# Side-chain replacements in a minibinder against a RICIN domain-containing protein

The target was a RICIN domain-containing protein from Actinomycetes.

Target sequence: MSLKHLLQVPARSSAAVLTAGAAALSGVALAAPAQAAPFYVEISPQSAPGKAIADSVSGSGFGNVVLRTDSTANSQRWEMKQVANLGGSKLAFNYINKEGGCLDVANKSRVSGVKLVVAQCDGSFSQQWIRDFSVNTTFLETQNRNSGLFMTADSTTSGTELKQRVAVGSFGQFWSVFGADPQ

Starting binder sequence: MKVEETLEKIKKLPNVDSVKLVEKGGWAVLEVKANGRVYVEPTDDEEIMEKIAKLMLKKLEALQ

This is the structural model for those sequences.
Amino acid sequence: MSLKHLLQVPARSSAAVLTAGAAALSGVALAAPAQAAPFYVEISPQSAPGKAIADSVSGSGFGNVVLRTDSTANSQRWEMKQVANLGGSKLAFNYINKEGGCLDVANKSRVSGVKLVVAQCDGSFSQQWIRDFSVNTTFLETQNRNSGLFMTADSTTSGTELKQRVAVGSFGQFWSVFGADPQ
Amino acid sequence: MKVEETLEKIKKLPNVDSVKLVEKGGWAVLEVKANGRVYVEPTDDEEIMEKIAKLMLKKLEALQ
């Protein structure tokens, strides 16, 4: 049974270049063209659900990624763009900051304990983050495709720098995704 | 359990305000408004959406 029959709109749009008003001229009153709503999310650790990850530098600059108190700030708004289906119910995503740039690991490191940053989007595996939906847990880890290490908040305090680490089972390694646009 | 059946179970949870399966940014997105937040997960894969729905149900049951 196809996922498309469950959607109230087409299951997939390949590009944002779809012309508004593409509905066929088969009726008298054509519906207004569907608008492409931005898909922005906030990403919060299980250890601190009132905090969200943010670029530490506002505007077009790229900084370290830190926890901040949940707010409407653009620096804590991310587009989740699925870039690979890895099989085994694993999906890889770019996390694209609303102010520009992709979630990455400093210097594309494979070392445990290295900080996370925003960097120019370049398609590299260090900018691809895996969510594994085959698990039987209530919250999901977020794994770097380059290093195999896990997005980690070591503390719950605003300003805590995000890092990649080996899995230790802490609530700072389990992540929820929340809609930031209440459409 | 099929996606539809799981979504109906989520809708019946007392902490859940709405359940939607919509297209956003070129992906199918499960959106669940509950506990003052909107929980989301995107995919274009039906089998993965079925697993997402089951994980969402477990999460929301645990958060009651």

All structures and effects on binding were computed predictions, not measurements.

## R37Q

Arg37, on the binder's third strand, formed salt bridges with target Glu42 and Asp70, hydrogen-bonded to the Pro49 backbone and lay against Phe178. Where R37Q was made, predicted affinity fell steeply, and the starting sequence remained the working design. The variant could not be placed reliably on the target, probably because neutral glutamine cannot replace a positive charge shared by two carboxylates.

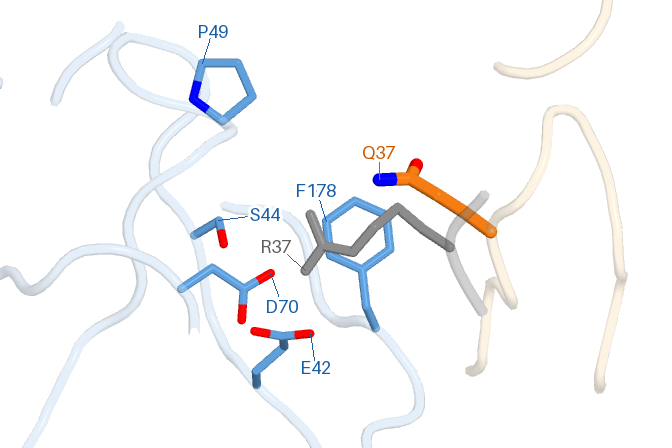
R37Q, with the old side chain in gray, the new one in orange, and target Glu42, Pro49, Asp70 and Phe178 in blue. Only one of the repeated predictions is pictured each time, with dashes for its possible hydrogen bonds; a bond that most other predictions lack is treated as absent in the text.

## G25Y and G26L

The binder's loop residues Gly25 and Gly26 had no lasting target contact. Swapping in G25Y and G26L left a much weaker predicted binder. Tyr25 reached target Ala34, while Leu26 found no partner. The loop may need backbone angles that glycine adopts more easily, although neither replacement was tested alone.

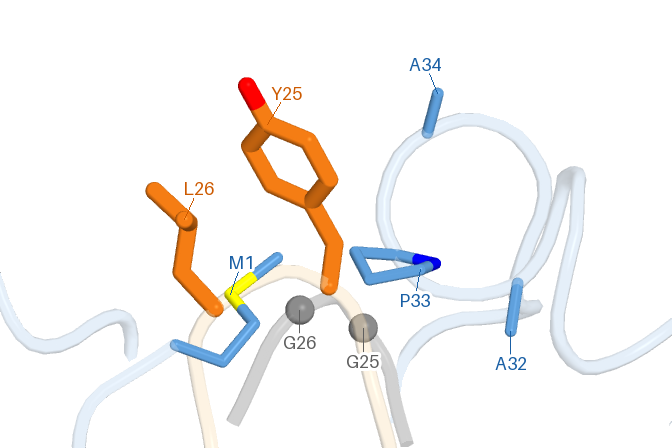
G25Y and G26L near target Met1, Ala32, Pro33 and Ala34, with the old binder laid onto the new pose.

## Y39W and D44K

Binder Tyr39 rested on target Phe178, and binder Asp44 hydrogen-bonded to target Gln82. The predicted effect of Y39W with D44K on binding was favorable, and this variant became the working design. Trp39 spanned target Phe139, Ser176 and Phe178. Lys44 bonded to target Gln82 through its own backbone, and binder Thr43 and Asp45 gained hydrogen bonds to the same residue. The broader aromatic ring, the added polar contacts or both could explain the gain.

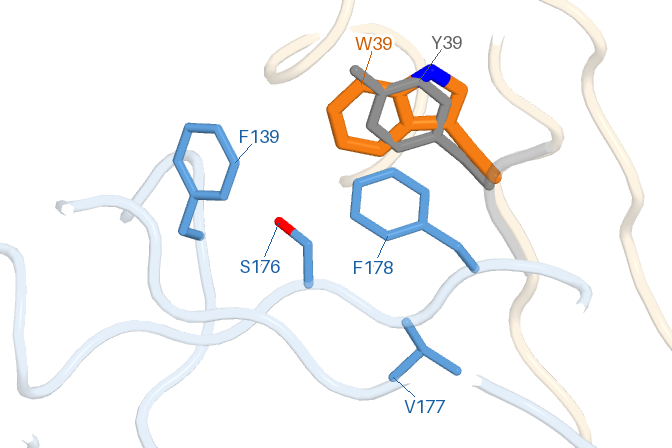
Y39W beside target Phe139, Ser176, Val177 and Phe178.

## E46P

Glu46, at the start of the binder's second helix, hydrogen-bonded to the backbone of target Leu3. For E46P, predicted binding was up, and the replacement was carried forward. Pro46 had no lasting target contact, but the pose shifted: binder Trp27 engaged target Ala36, and binder Lys24 moved from target Phe39 to Pro38. Proline often suits the first turn of a helix, so the benefit may have been indirect.

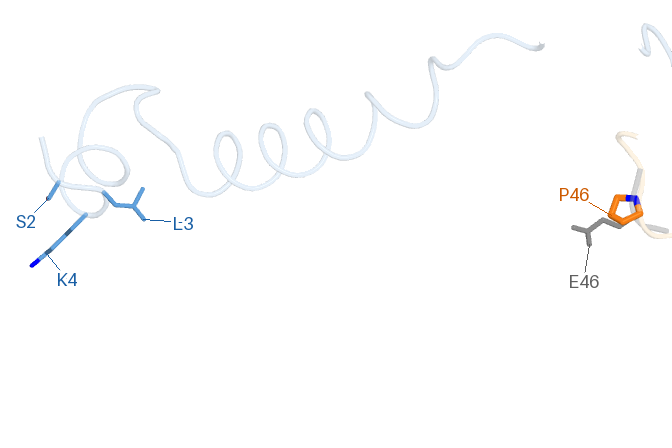
E46P near target Ser2, Leu3 and Lys4.

## K24Y and R37I

Binder Lys24 touched target Pro38, while binder Arg37 held target Glu42, Asp70, Pro49 and Phe178. Versus the working design, the variant with K24Y and R37I was predicted to bind far worse. In a shifted pose, Tyr24 covered target Ala37, Pro38 and Phe39, and Ile37 met target Leu3 and Phe178. The added nonpolar contact apparently could not offset the lost salt bridges, though the two effects were not separated here.

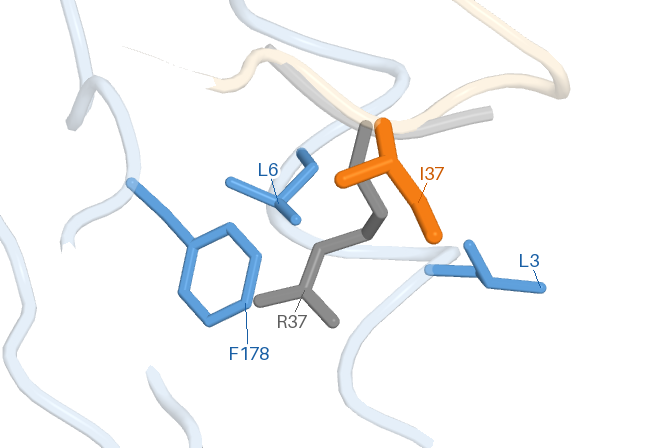
R37I near target Leu3, Leu6 and Phe178, with the old binder laid onto the new pose.

## L55F

Leu55, on the binder's second helix, lay against target Phe133 and Val135. Where L55F was made, predicted affinity dropped. Phe55 kept target Phe133 and exchanged Val135 for Thr138, Phe139 and Leu140, while the pose moved and binder Trp27 lost target Ala36. The larger ring may have fitted this target loop only by displacing the binder.

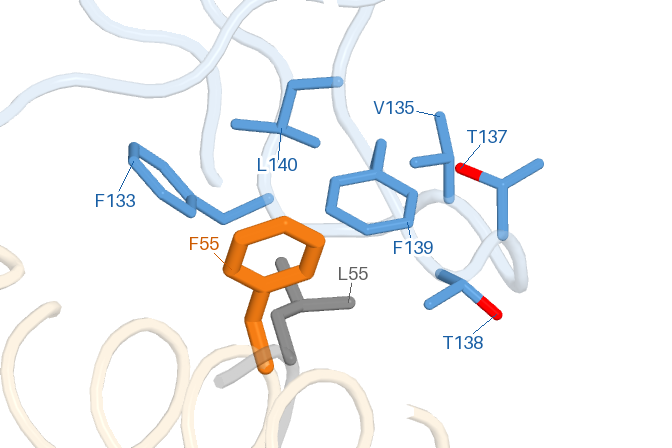
L55F among target Phe133, Val135, Thr138, Phe139 and Leu140.

## E41Y

Glu41, on the binder's third strand, formed a salt bridge with target Arg131 and touched Phe133. Swapping in E41Y left a far weaker binder in the prediction, with no dependable placement on the target. Loss of the negative charge facing Arg131 was a likely cause, and the ring's bulk may have contributed.

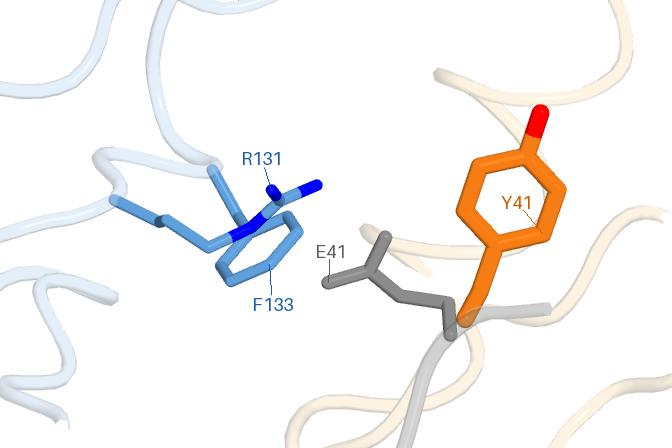
E41Y beside target Arg131 and Phe133, with the variant laid onto the earlier design's pose.

## K44S and I52F

Binder Lys44 lay against target Gln82 and bonded to it through the backbone, and binder Ile52 contacted target Phe133. The computed effect of K44S with I52F on binding was strongly detrimental. The pose shifted, Ser44 only grazed target Leu7, and Phe52 had no lasting partner. Both positions lost their contacts, so either replacement could have been responsible.

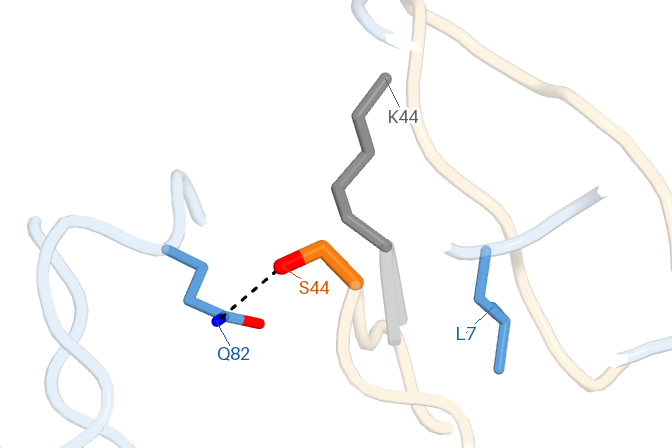
K44S near target Leu7 and Gln82.

## R37I

R37I was next made alone, replacing the binder arginine that contacted target Glu42, Asp70, Pro49 and Phe178. Predicted binding was sharply down. Ile37 retained only target Phe178, and the loss did not require K24Y. Since neither glutamine nor isoleucine could substitute, arginine's charge and reach probably mattered most.

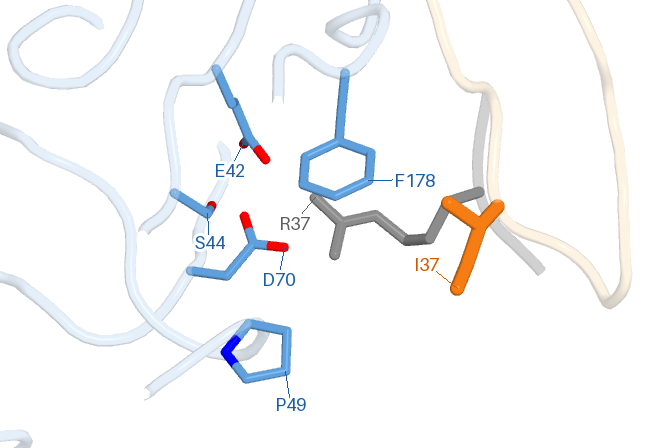
R37I beside target Glu42, Pro49, Asp70 and Phe178.

## V40W and L55N

Binder Val40 paired its backbone with target Val177 and lay along Val177, Phe178 and Gly179; binder Leu55 touched target Phe133 and Val135. Versus the working design, V40W with L55N was predicted to bind worse. Trp40 kept the backbone bond and reached target Phe39 and Val41. Asn55 bonded to the backbone of target Thr138 and touched Leu140, while binder Lys59 came close to target Arg131. Lost hydrophobic contact at position 55, tryptophan's bulk or repulsion between those positive charges may have contributed.

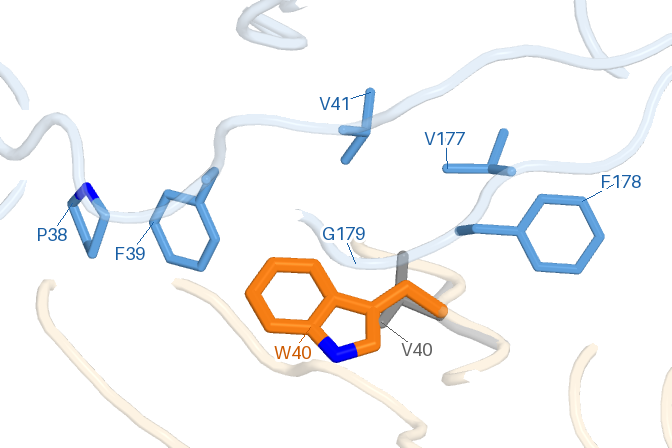
V40W among target Phe39, Val41, Val177, Phe178 and Gly179.

## T6A

Thr6, on the binder's first helix, had no persistent target contact. Where T6A was made, predicted affinity was essentially preserved, and the working design kept threonine. Ala6 also lay away from the target, which likely explained the tolerance.

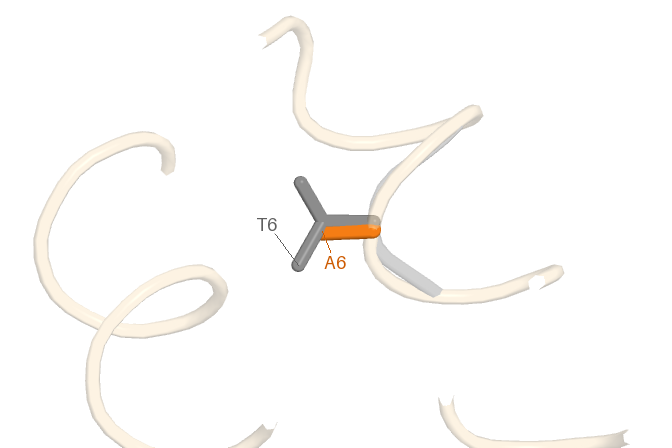
T6A, with no target residue close enough to be drawn.

## L55M and K59E

Binder Leu55 contacted target Phe133 and Val135, and binder Lys59 rested against target Phe139. Swapping in L55M and K59E left a weaker predicted binder. Met55 kept both partners and added target Leu140, while Glu59 traded target Phe139 for a hydrogen bond to Ser176. Binder Trp27 also lost target Ala36. These losses may have outweighed the gains, but neither replacement was isolated.

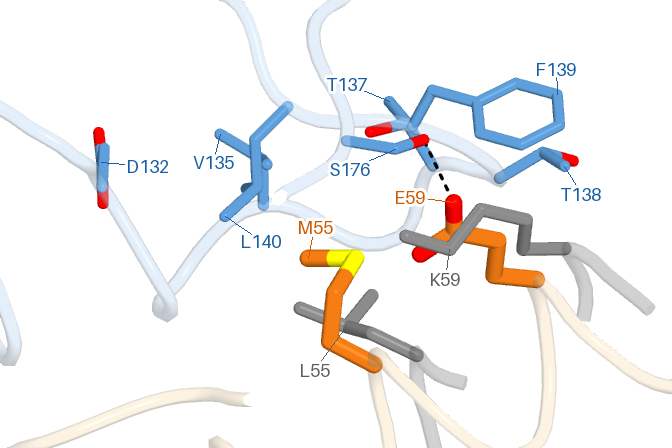
L55M and K59E near target Val135, Phe139, Leu140 and Ser176.

## K44R and K59E

Binder Lys44 engaged target Gln82, and binder Lys59 touched target Phe139. The modelled effect of K44R with K59E on binding was severely detrimental. No reliable complex emerged, so contacts could not explain the result. K59E had now appeared in two variants with weaker predicted binding, which cast suspicion on it without clearing K44R.

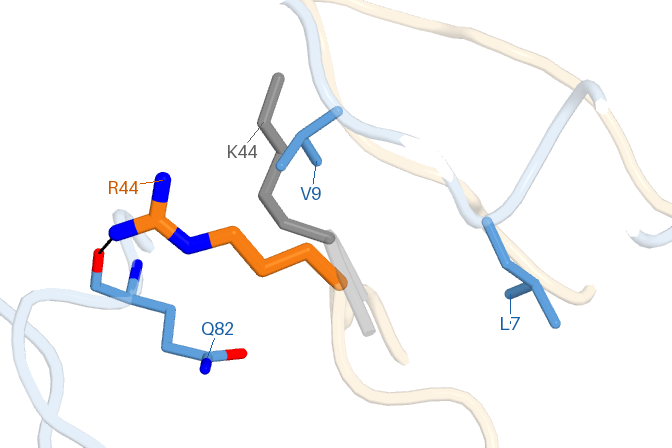
K44R near target Leu7, Val9 and Gln82.

## I48M

Ile48, on the binder's second helix, sat against target Ser89, Leu91 and Phe133. For I48M, predicted binding was about flat, and the replacement was not adopted. Met48 touched the same residues, suggesting that this patch accepted either hydrophobic side chain.

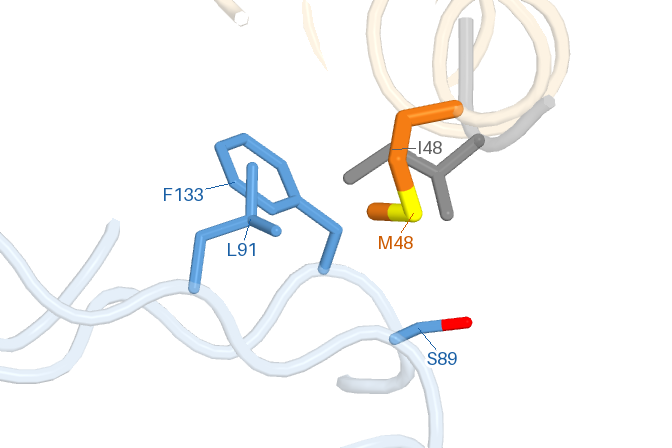
I48M beside target Ser89, Leu91 and Phe133.

## E41Q

E41Q placed an amide where binder Glu41 had paired with target Arg131 and touched Phe133. Versus the working design, the variant was predicted to bind far worse, and its position on the target was uncertain. Glutamine has nearly the shape of glutamate, so lost charge was the simplest explanation for both this result and that of E41Y.

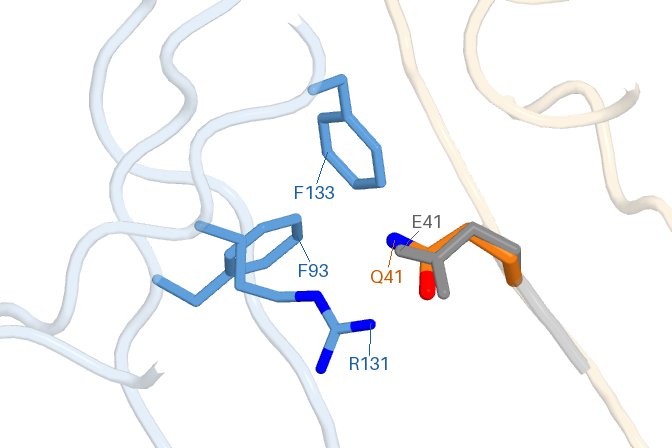
E41Q near target Phe93, Arg131 and Phe133, with the variant laid onto the earlier design's pose.

## K20R and W27Q

Binder Lys20 had no lasting target contact. Trp27, on the binder's second strand, bonded to the backbone of target Ala36 and lay against Ala36, Ala37, Pro38, Lys81 and Gln82. Where K20R and W27Q were made, predicted affinity climbed, and both entered the working design. Arg20 found no partner, whereas Gln27 hydrogen-bonded to the backbones of target Met80 and Gln82. Binder Lys44 also gained a bond to the Gln82 backbone. An amide suits exposed backbone groups on a strand, making W27Q a plausible contributor, although it was not tested alone.

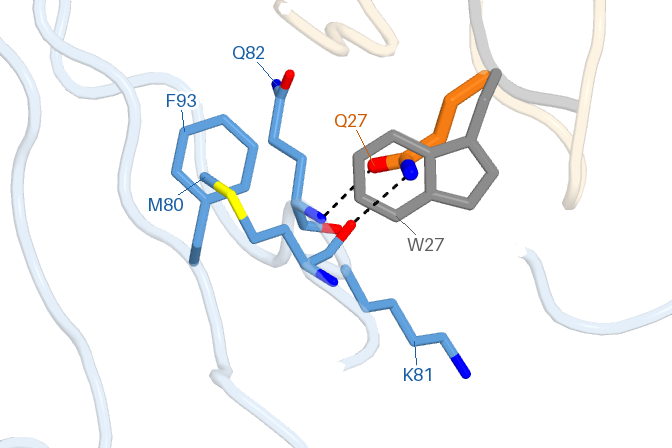
W27Q near target Met80, Lys81, Gln82 and Phe93, with the old binder laid onto the new pose.

## L55D and K59Y

Binder Leu55 touched target Phe133 and Val135, and binder Lys59 lay along target Thr138 and Phe139. Swapping in L55D and K59Y left the binder weaker in the prediction. Asp55 moved to target Asn136 and Thr137, Tyr59 kept only Phe139, and binder Lys58 lost target Asn136 and Thr138. A carboxylate was probably a poor match for leucine's hydrophobic site, though K59Y may have shared the cost.

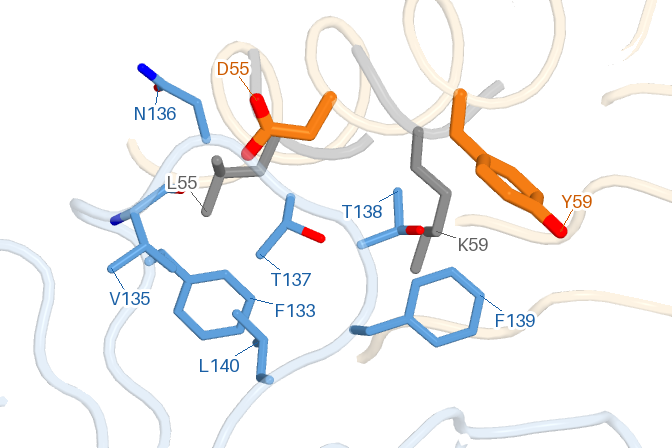
L55D and K59Y near target Phe133, Val135, Asn136, Thr137, Thr138 and Phe139.

## P42S and P46T

Binder Pro42 contacted target Met80, while binder Pro46 had no persistent partner. The predicted effect of P42S with P46T on binding was roughly neutral, and the working design kept both prolines. Ser42 only brushed target Met80, Leu91 and Phe93, and Thr46 made no lasting contact. Neither proline appeared essential, so the earlier gain from E46P may have owed more to removing glutamate than to adding proline.

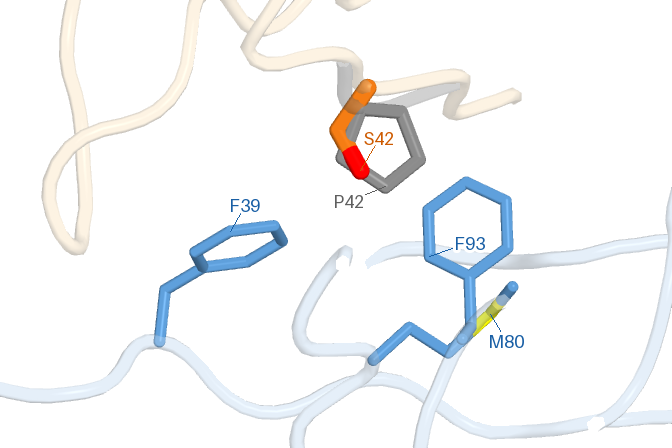
P42S near target Phe39, Met80 and Phe93.

## The final design and the target's preferences

The best design carried K20R, W27Q, Y39W, D44K and E46P. It was predicted to bind far better than the starting sequence, with a confidently modelled interface.

Final binder sequence: MKVEETLEKIKKLPNVDSVRLVEKGGQAVLEVKANGRVWVEPTKDPEIMEKIAKLMLKKLEALQ

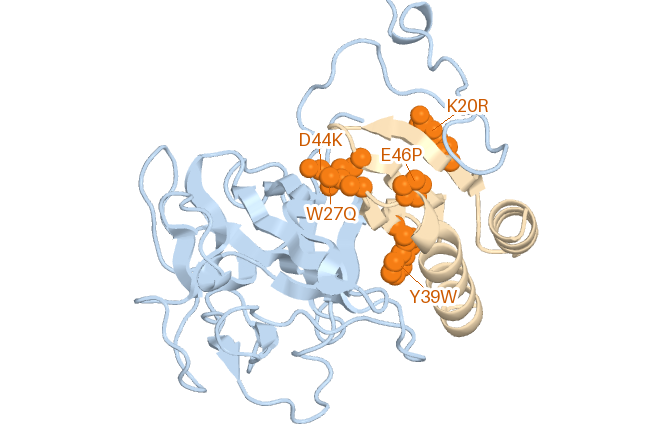
The whole final complex, with the target in pale blue, the binder in pale orange and side chains that differ from the start as orange spheres.

The predictions favored a binder whose third strand paired, through the Val38 and Val40 backbones, with target Gly179 and Val177. The clearest requirements were two charges on that strand: Arg37 facing target Glu42 and Asp70, and Glu41 facing target Arg131. Paired replacements also supported, less directly, a broad aromatic ring at binder position 39 against target Phe139 and Phe178, an amide at 27 for the backbone of target Met80 and Gln82, and lysine at 44 beside Gln82.

On the binder's second helix, the predictions favored aliphatic side chains at 48, 52 and 55 around target Phe133. Isoleucine and methionine served about equally at 48, leucine fared best at 55, and proline was preferred to glutamate at 46.

Above all, the predictions argued against neutralizing binder Arg37 or Glu41. They also disfavored phenylalanine at 55 and, on the evidence of paired replacements only, polar residues at 55, aromatic bulk at 40 or 52, replacement of Lys44 or Lys59, and large side chains in place of Gly25 and Gly26.